Biochemist: The site on this PqqD family protein from Hyphomicrobiaceae mixes hydrophobic side chains with charges of both signs. How does an antibody Fv cover the greasy parts while satisfying the polar groups beside them?

The target sequence is: MLHRTVPRQAFGFFTEEMDGESVLFRLGRPKAIHLNETAALIWKLSDGTRSVQDLIDFLKAEYPDAQSDVEVDVERAVADLMRVGALLSTEAKSATP

The starting Fv is: VH: DVQLQESGPSLVKPSQTLSLTCSVTGDSIENYKWSWIRKFPGNRLEYMGFVNYNGDAHYNPSLKSRISITRDTSKNQYYLDLNSVTTEDTATYYCANGPGTYWGQGTLVTVSA VL: DIVLTQSPATLSVTPGNSVSLSCRASQSILKLLHWYQQKSHESPRLLIKYATKSVSGIPSRFSGSGSGTDFTLSINSVETEDFGMYFCQQSLSGNRTFGGGTKLEIK

Predicted complex (target, then binder):
Amino acid sequence: MLHRTVPRQAFGFFTEEMDGESVLFRLGRPKAIHLNETAALIWKLSDGTRSVQDLIDFLKAEYPDAQSDVEVDVERAVADLMRVGALLSTEAKSATP
Amino acid sequence: DVQLQESGPSLVKPSQTLSLTCSVTGDSIENYKWSWIRKFPGNRLEYMGFVNYNGDAHYNPSLKSRISITRDTSKNQYYLDLNSVTTEDTATYYCANGPGTYWGQGTLVTVSA
Amino acid sequence: DIVLTQSPATLSVTPGNSVSLSCRASQSILKLLHWYQQKSHESPRLLIKYATKSVSGIPSRFSGSGSGTDFTLSINSVETEDFGMYFCQQSLSGNRTFGGGTKLEIK
């Protein structure tokens, strides 16, 4: 379930501020990925201790006027960053009796 | 309704391991992050650590070499092990979910020779 | 470690008056700050999450403000049931930390 996914930054990706916006680049690659304000916060907070649901809850508090869009925007941003390999998911360990 | 209850010894000798259990009813422990917090004499709170949805644990650096937080989803319980205790570990120990909306009643553990 | 400094350490108030409790972080924690109340012989109770957001079941006289490094818990028209300890807690880092607490007592 995506909301229980715990994203974490992959090794080899870094951010820089350019003209007030965040740009994500991969070590050894020339092309950068543009991050809007929401995606930049998601990247910054994806340290392996927060689930997607935790990110949604925080961003709903941060952007109260846009709450109806936050869940979709977070899901999209996490999925996009995972697709390019910038975020990795941490799988839950299951114990079955 | 989610309810949490701590269980374990109330008296532990120095150098021993303090082992506590948090029993959860009303929901699956897989649905939350779970933490241990302790309150020292003098009303100071210390966040000890938590176990995440995926079973990974994160610990207070001051305790890192001595602490283990684990869970057993089949029993709907999670655990605190604190090794090599001293009298400075005397405190009331609480289990709580990650957001802090559900707390156990707390259990006083005294470390004394 | 992120240090949270609460002030004052003790706050004496006559019921019916309003008070503000301060929490200052050693570095920016955005709005990842939460307020707890702990009365004598009770477990902590979450009052405010994410610096400003109300919690279901908490009286509306409790409110929070701030962002970054400076945070305030306000209690409008303090009631006798409000006396006890108040703690702030940050959740920015994996090593979550509490402030030292403010004791709210009757004047």

Structural biologist: Every structure and outcome here is a prediction from modeled complexes, not a measurement. HC and LC mark the binder's heavy and light chains, each numbered sequentially, and residues without those labels belong to the target. Initially, HC Lys33 forms a salt bridge with Asp54, the LC backbone hydrogen-bonds to Arg50, and several LC side chains surround Phe58.

Biochemist: LC Lys53 rests against target Ala61. Could changing LC lysine 53 to histidine boost affinity?

Structural biologist: No, predicted binding stays about level. Histidine keeps that packing and hydrogen-bonds to the Ala61 backbone, while HC Asn52 gains a bond to the Thr49 backbone, without evident benefit. The starting design remains the template, the best so far, on which substitutions are made.

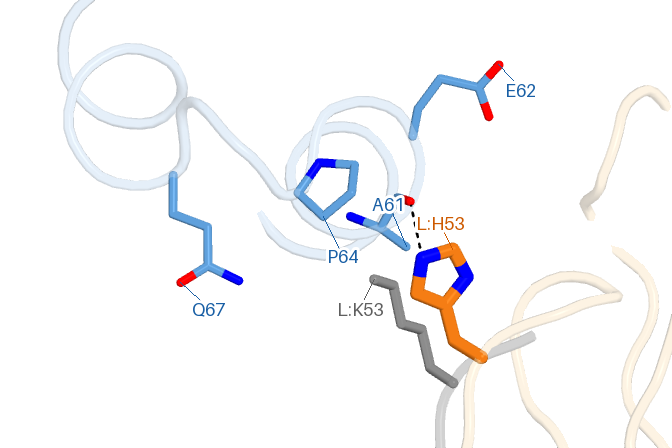
LC lysine 53 to histidine, with the old side chain gray, the new one orange, and target Ala61, Glu62, Pro64 and Gln67 blue. In every panel, a dashed line is a polar contact in that particular model; a bond that most other predictions lack is treated as absent in the text.

Biochemist: HC Glu30 grazes Arg4, and LC Leu32 contacts Phe58. Is HC glutamate 30 to aspartate with LC leucine 32 to phenylalanine a gain, a loss or neutral?

Structural biologist: A predicted gain, and both enter the template. HC Asp30 still only grazes Arg4, but LC Phe32 reaches Leu45 and Arg50 as well as Phe58. LC Arg96 no longer sits near the like-charged Arg50, though HC Lys33 loses a bond to the Thr49 backbone. The ring plausibly fills this patch better, but its contribution is not isolated.

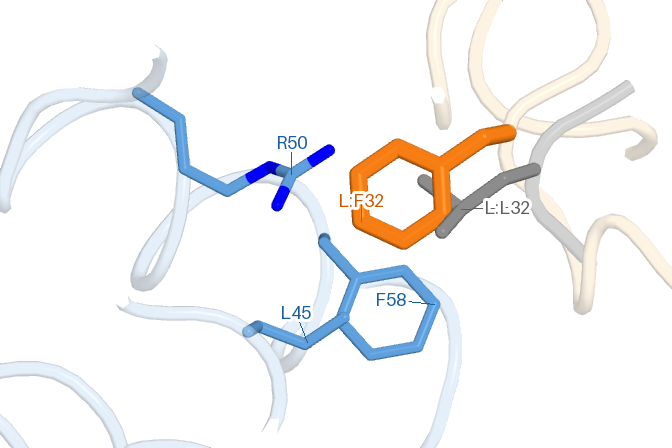
LC leucine 32 to phenylalanine, with target Leu45, Arg50 and Phe58.

Biochemist: HC Phe50 now only brushes Thr49, and LC Lys53 still meets Ala61. Would you expect HC phenylalanine 50 to serine with LC lysine 53 to asparagine to help?

Structural biologist: No, they should greatly hinder engagement. The model finds no reliable pose, so contacts cannot explain why. The HC ring might support neighboring loops.

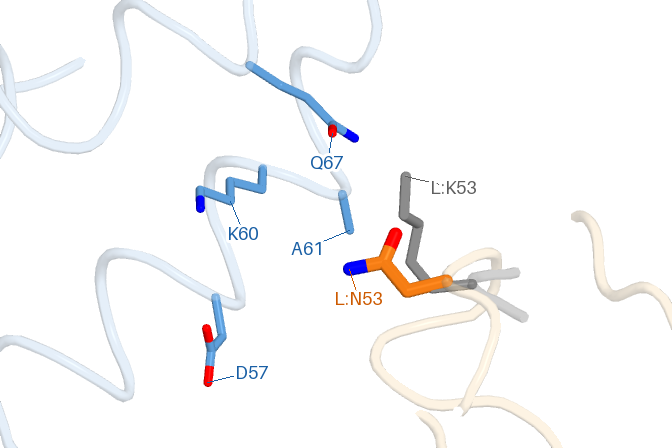
LC lysine 53 to asparagine, with target Asp57, Lys60, Ala61 and Gln67.

Biochemist: LC Lys31 touches Phe58 and Ala61, bonding to the latter's backbone, and the LC Leu92 backbone bonds to Arg50. What is the expected outcome of LC lysine 31 to leucine with LC leucine 92 to tryptophan?

Structural biologist: Probably much diminished binding, with no dependable complex predicted. Leucine has no side-chain donor, and tryptophan may crowd Arg50; either could be responsible.

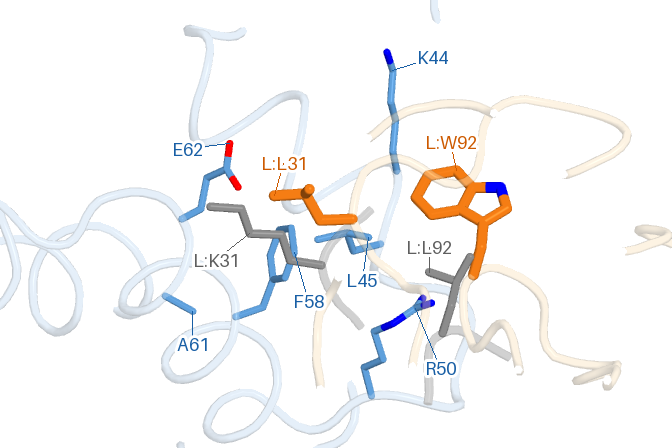
LC lysine 31 to leucine and LC leucine 92 to tryptophan, near target Arg50, Phe58 and Ala61.

Biochemist: HC Tyr53 lies against Arg4 and Ser51. Is the binder improved by HC tyrosine 53 to glutamate?

Structural biologist: It appears so in the prediction, and this becomes the template. Glutamate keeps the Arg4 contact and hydrogen-bonds to Ser51. The HC Asp30 backbone now bonds to Arg4 and HC Asn54 meets Val6, while LC Lys31 loses its Ala61 bond. A good acceptor for the serine hydroxyl seemingly outweighs repulsion from nearby Asp54.

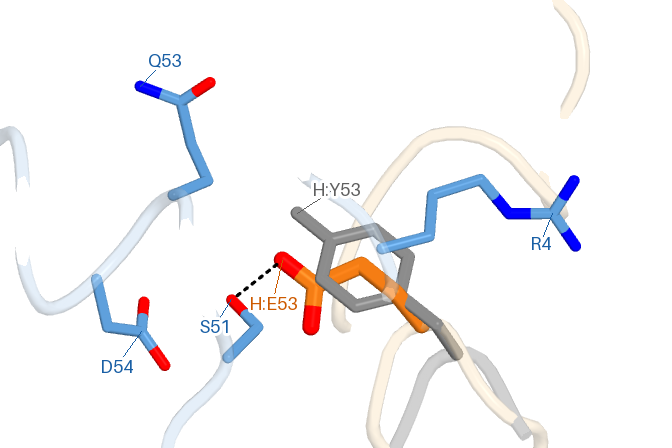
HC tyrosine 53 to glutamate, with target Arg4, Ser51, Gln53 and Asp54.

Biochemist: LC Gly94 hardly reaches Thr49. Does LC glycine 94 to aspartate improve complementarity?

Structural biologist: No, predicted binding worsens sharply. Aspartate also just skims Thr49, but HC contacts rearrange: the Arg4 contacts of HC Asp30 and HC Glu53 disappear, as does packing against Val6, while others form with Arg4, Gly48 and Thr49. The LC loop may need glycine's flexibility or tolerate charge poorly.

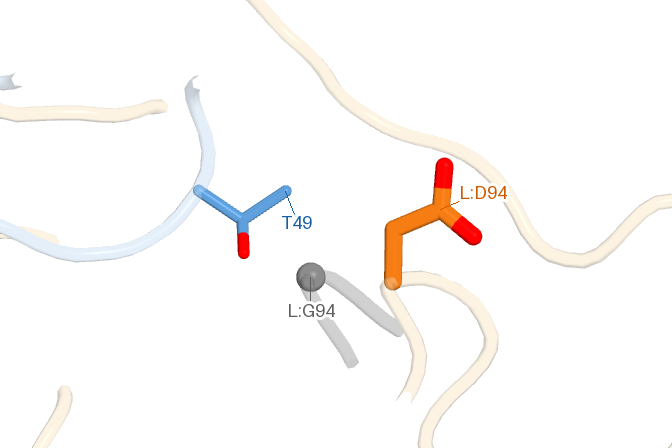
LC glycine 94 to aspartate, beside target Thr49.

Biochemist: The template's HC Asp30 bonds to Arg4 through its backbone, and HC His58 contacts Thr49. Could HC aspartate 30 to isoleucine with HC histidine 58 to asparagine boost affinity?

Structural biologist: Yes, predicted binding rises, and both join the template. HC Ile30 scarcely touches Arg4, and HC Asn58 still meets Thr49. The benefit may be indirect, since HC Asn31 now packs against Arg4, HC Asn52 meets Val6, and HC Asp56 forms a salt bridge with Lys93.

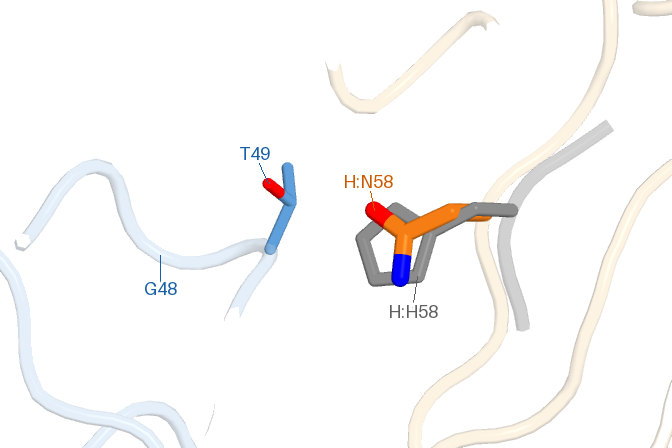
HC histidine 58 to asparagine, with target Gly48 and Thr49.

Biochemist: With HC Asn58 on Thr49 and LC Leu30 on Phe58, how would you label HC asparagine 58 to aspartate plus LC leucine 30 to phenylalanine?

Structural biologist: A large predicted loss. No trustworthy pose emerges, so I cannot distinguish an unwelcome charge from an oversized ring.

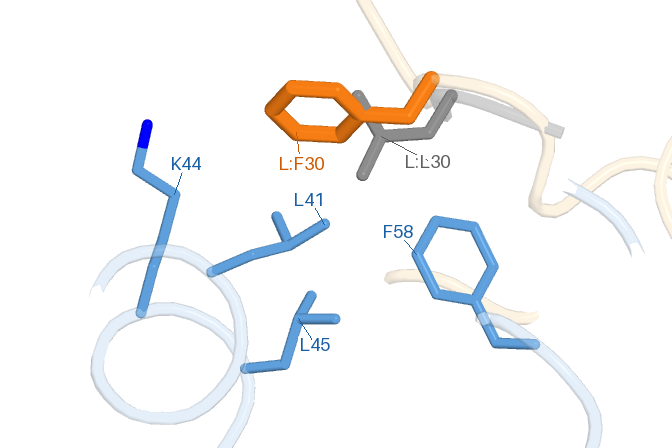
LC leucine 30 to phenylalanine, with target Leu41, Lys44, Leu45 and Phe58.

Biochemist: HC Asp56 touches Ala92 and holds Lys93 by both charge and backbone, while LC Phe32 covers Leu45, Arg50 and Phe58. Would HC aspartate 56 to tyrosine with LC phenylalanine 32 to tyrosine help?

Structural biologist: No, engagement is expected to suffer badly, and the binder cannot be placed with confidence. Removing the salt bridge or burying a hydroxyl could each be costly.

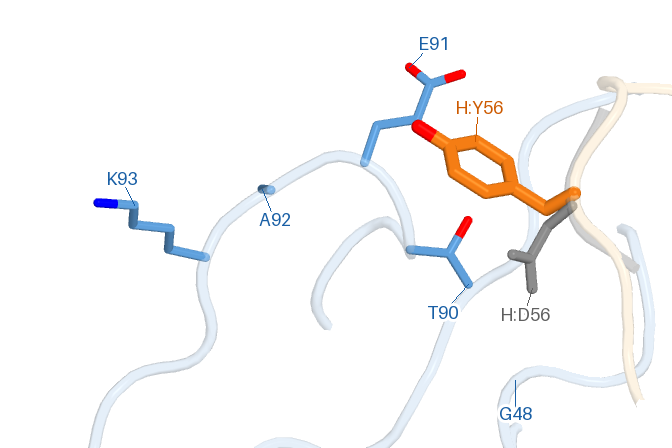
HC aspartate 56 to tyrosine, near target Glu91, Ala92 and Lys93.

Biochemist: HC Asn52 touches Val6 and bonds to the Thr49 backbone, and LC Leu30 contacts Phe58. What do you expect from HC asparagine 52 to serine with LC leucine 30 to isoleucine?

Structural biologist: Diminished binding is predicted. Serine makes no stable contact, and isoleucine only brushes Lys44, Leu45 and Phe58. LC Lys31 gains a salt bridge to Glu62, but HC Asp56 loses its bridge to Lys93. Both replacements may have too little reach.

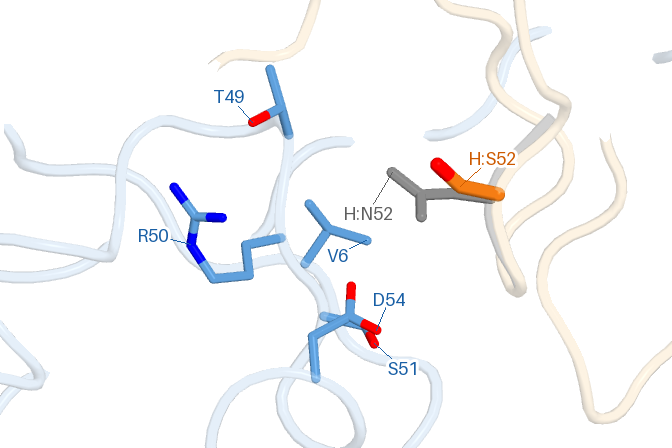
HC asparagine 52 to serine, near target Val6, Thr49 and Ser51.

Biochemist: HC Glu53 engages Arg4 and Ser51, and LC Phe32 spans Leu45, Arg50 and Phe58. Is the binder improved by returning HC glutamate 53 to tyrosine and LC phenylalanine 32 to leucine?

Structural biologist: It appears not; modeled binding worsens greatly. The pose shifts, tyrosine touches Arg4 and Ser51 without the hydrogen bond, and leucine retains only Phe58. LC Arg96 again approaches Arg50. This fits the earlier gains running in reverse.

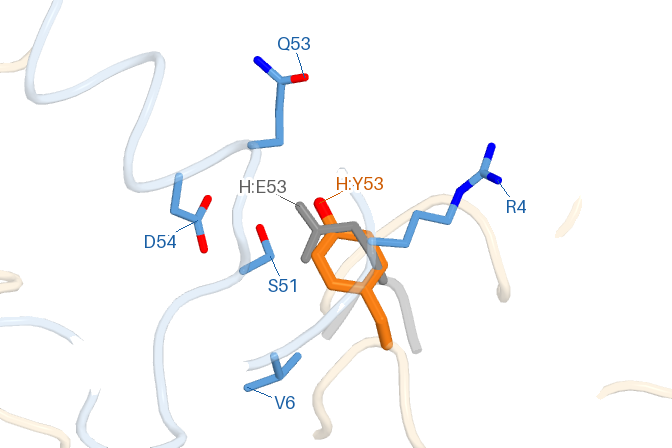
HC glutamate 53 to tyrosine, near target Arg4, Ser51 and Asp54.

Biochemist: HC Asn54 touches Val6 and bonds to the Thr90 backbone, and the template keeps LC Phe32 on its patch. Does HC asparagine 54 to leucine with LC phenylalanine 32 to tyrosine improve complementarity?

Structural biologist: No, predicted binding is far worse, with no credible pose. Leucine cannot make asparagine's side-chain bond. Both designs with LC Tyr32 fare badly, which casts suspicion on the hydroxyl, but each carries another substitution.

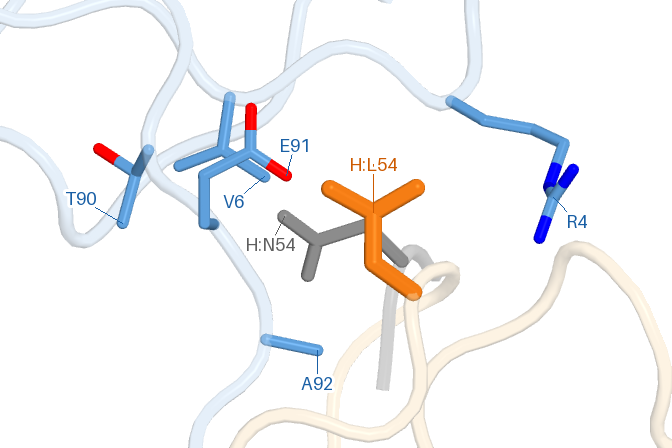
HC asparagine 54 to leucine, overlaid on the template's pose near target Val6 and Thr90.

Biochemist: Arg50 meets both the LC Phe32 ring and the LC Ser91 backbone. Is LC phenylalanine 32 to alanine with LC serine 91 to asparagine a gain, a loss or neutral?

Structural biologist: A large computed loss. LC Asn91 preserves the backbone bond, but alanine touches only Phe58, the pose moves, and HC contacts reshuffle. Lost ring packing is a plausible cause, though asparagine may contribute.

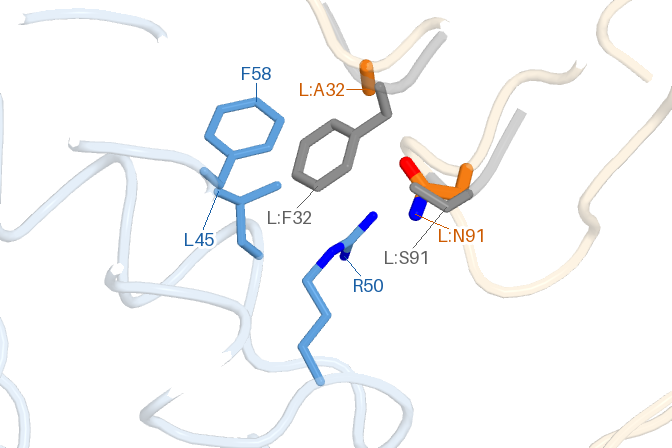
LC phenylalanine 32 to alanine and LC serine 91 to asparagine, with target Leu45, Arg50 and Phe58.

Biochemist: HC Asn52 links Val6 and the Thr49 backbone. Would you expect HC asparagine 52 to glutamine to help?

Structural biologist: No, I expect it to hinder engagement. Glutamine bonds to the Gly48 backbone instead and lies against Thr49. HC Asn58 loses Thr49, and HC Asp56 loses Ala92 and the Lys93 backbone. Together with the serine design, this suggests that asparagine's length suits the space.

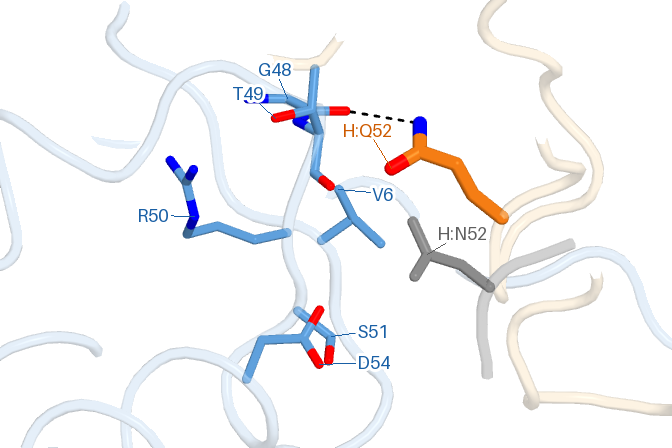
HC asparagine 52 to glutamine, near target Val6, Gly48 and Thr49.

Biochemist: HC Lys33 pairs with target Asp54. What is the expected outcome of HC lysine 33 to asparagine?

Structural biologist: Much weaker predicted binding. The short, neutral amide hardly reaches Asp54, and HC contacts with Arg4 and Ala92 are lost despite new ones at Thr90 and Glu91. The salt bridge probably anchors this region.

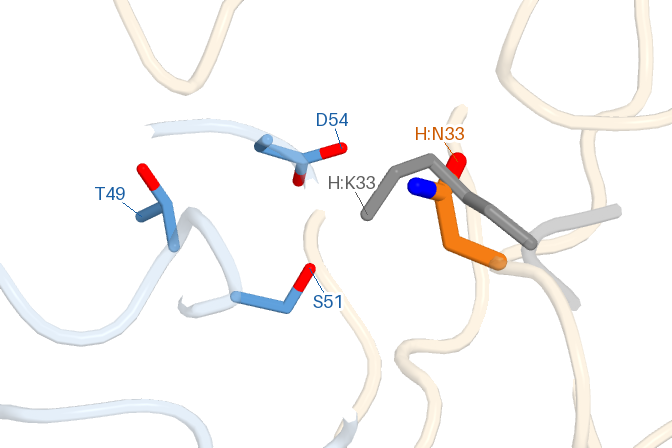
HC lysine 33 to asparagine, with target Thr49, Ser51 and Asp54.

Biochemist: HC Asn58 touches Thr49, and the LC Leu92 backbone holds Arg50. Is the binder improved by HC asparagine 58 to glycine with LC leucine 92 to proline?

Structural biologist: It appears not; predicted binding falls steeply, and the pose is uncertain. Glycine gives up side-chain packing, and proline may distort the backbone that receives Arg50.

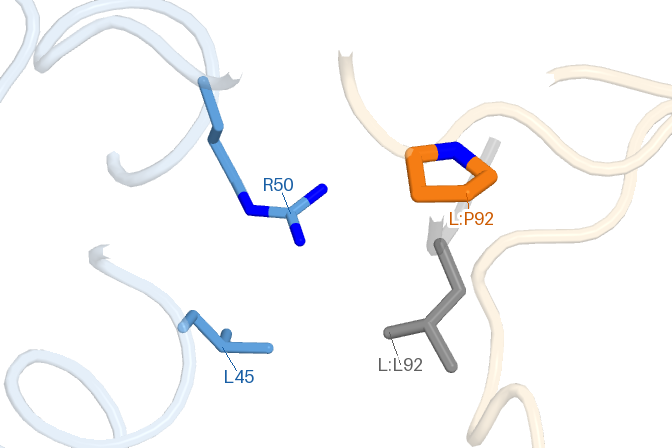
LC leucine 92 to proline, overlaid on the template's pose with target Leu45 and Arg50.

Biochemist: HC Asn31 both packs against Arg4 and hydrogen-bonds to it. Does HC asparagine 31 to tryptophan improve complementarity?

Structural biologist: No, modeled binding is much worse. Tryptophan touches Arg4 without the bond, and LC Lys53 loses Ala61. A broad ring apparently cannot replace that polar contact.

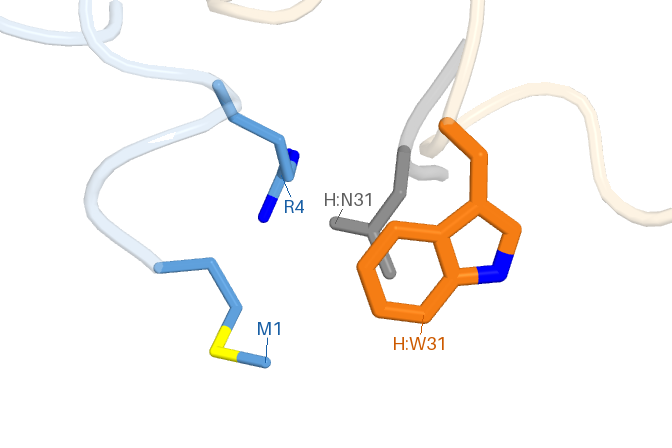
HC asparagine 31 to tryptophan, with target Met1 and Arg4.

Biochemist: HC Gly55 lightly touches Ala92. Could HC glycine 55 to lysine boost affinity?

Structural biologist: No, it is predicted to reduce binding. Lysine finds no lasting partner, bonds to the Thr49 and Lys93 backbones disappear, and HC Asn31 loses its Arg4 packing. Glycine may permit a turn that positions its neighbors.

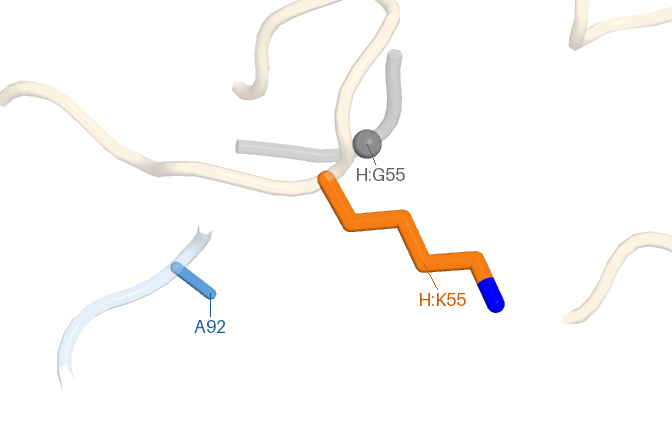
HC glycine 55 to lysine, beside target Ala92.

Biochemist: Which design is best overall?

Structural biologist: The template carrying HC Ile30, HC Glu53, HC Asn58 and LC Phe32. It is predicted to bind far better than the start, with a confidently modeled interface.

Its sequence is: VH: DVQLQESGPSLVKPSQTLSLTCSVTGDSIINYKWSWIRKFPGNRLEYMGFVNENGDANYNPSLKSRISITRDTSKNQYYLDLNSVTTEDTATYYCANGPGTYWGQGTLVTVSA VL: DIVLTQSPATLSVTPGNSVSLSCRASQSILKFLHWYQQKSHESPRLLIKYATKSVSGIPSRFSGSGSGTDFTLSINSVETEDFGMYFCQQSLSGNRTFGGGTKLEIK

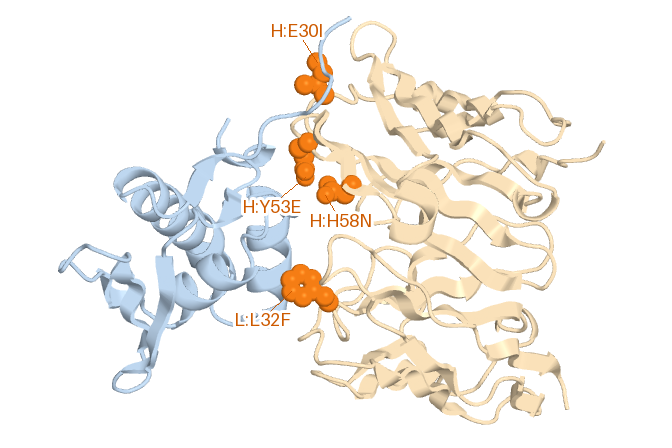
The final complex, with the target pale blue, the binder pale orange, and side chains that differ from the start as orange spheres.

Biochemist: So what does this target want from a binder?

Structural biologist: On the LC side, the predictions favor fitted hydrophobic packing: a phenyl ring at LC 32 across Leu45, Arg50 and Phe58, with LC Leu30 and LC Tyr50 also against Phe58. The backbone at LC 91 and LC 92 holds Arg50.

On the HC side, they favor precisely placed polar groups. HC Lys33 and HC Asp56 supply opposite charges for target Asp54 and Lys93, HC Glu53 bonds to Ser51, and HC Asn31 bonds to Arg4. The short amides of HC Asn52 and HC Asn54 touch Val6 while bonding to the target backbone, and HC Asn58 rests on Thr49.

They disfavor removing the HC Lys33 charge, lengthening HC Asn52, putting a bulky ring at HC 31, or replacing HC Gly55 with lysine or LC Gly94 with aspartate, however little those glycines touch. Shrinking LC Phe32 or adding a hydroxyl to it also looks unfavorable, although that evidence comes only from paired substitutions.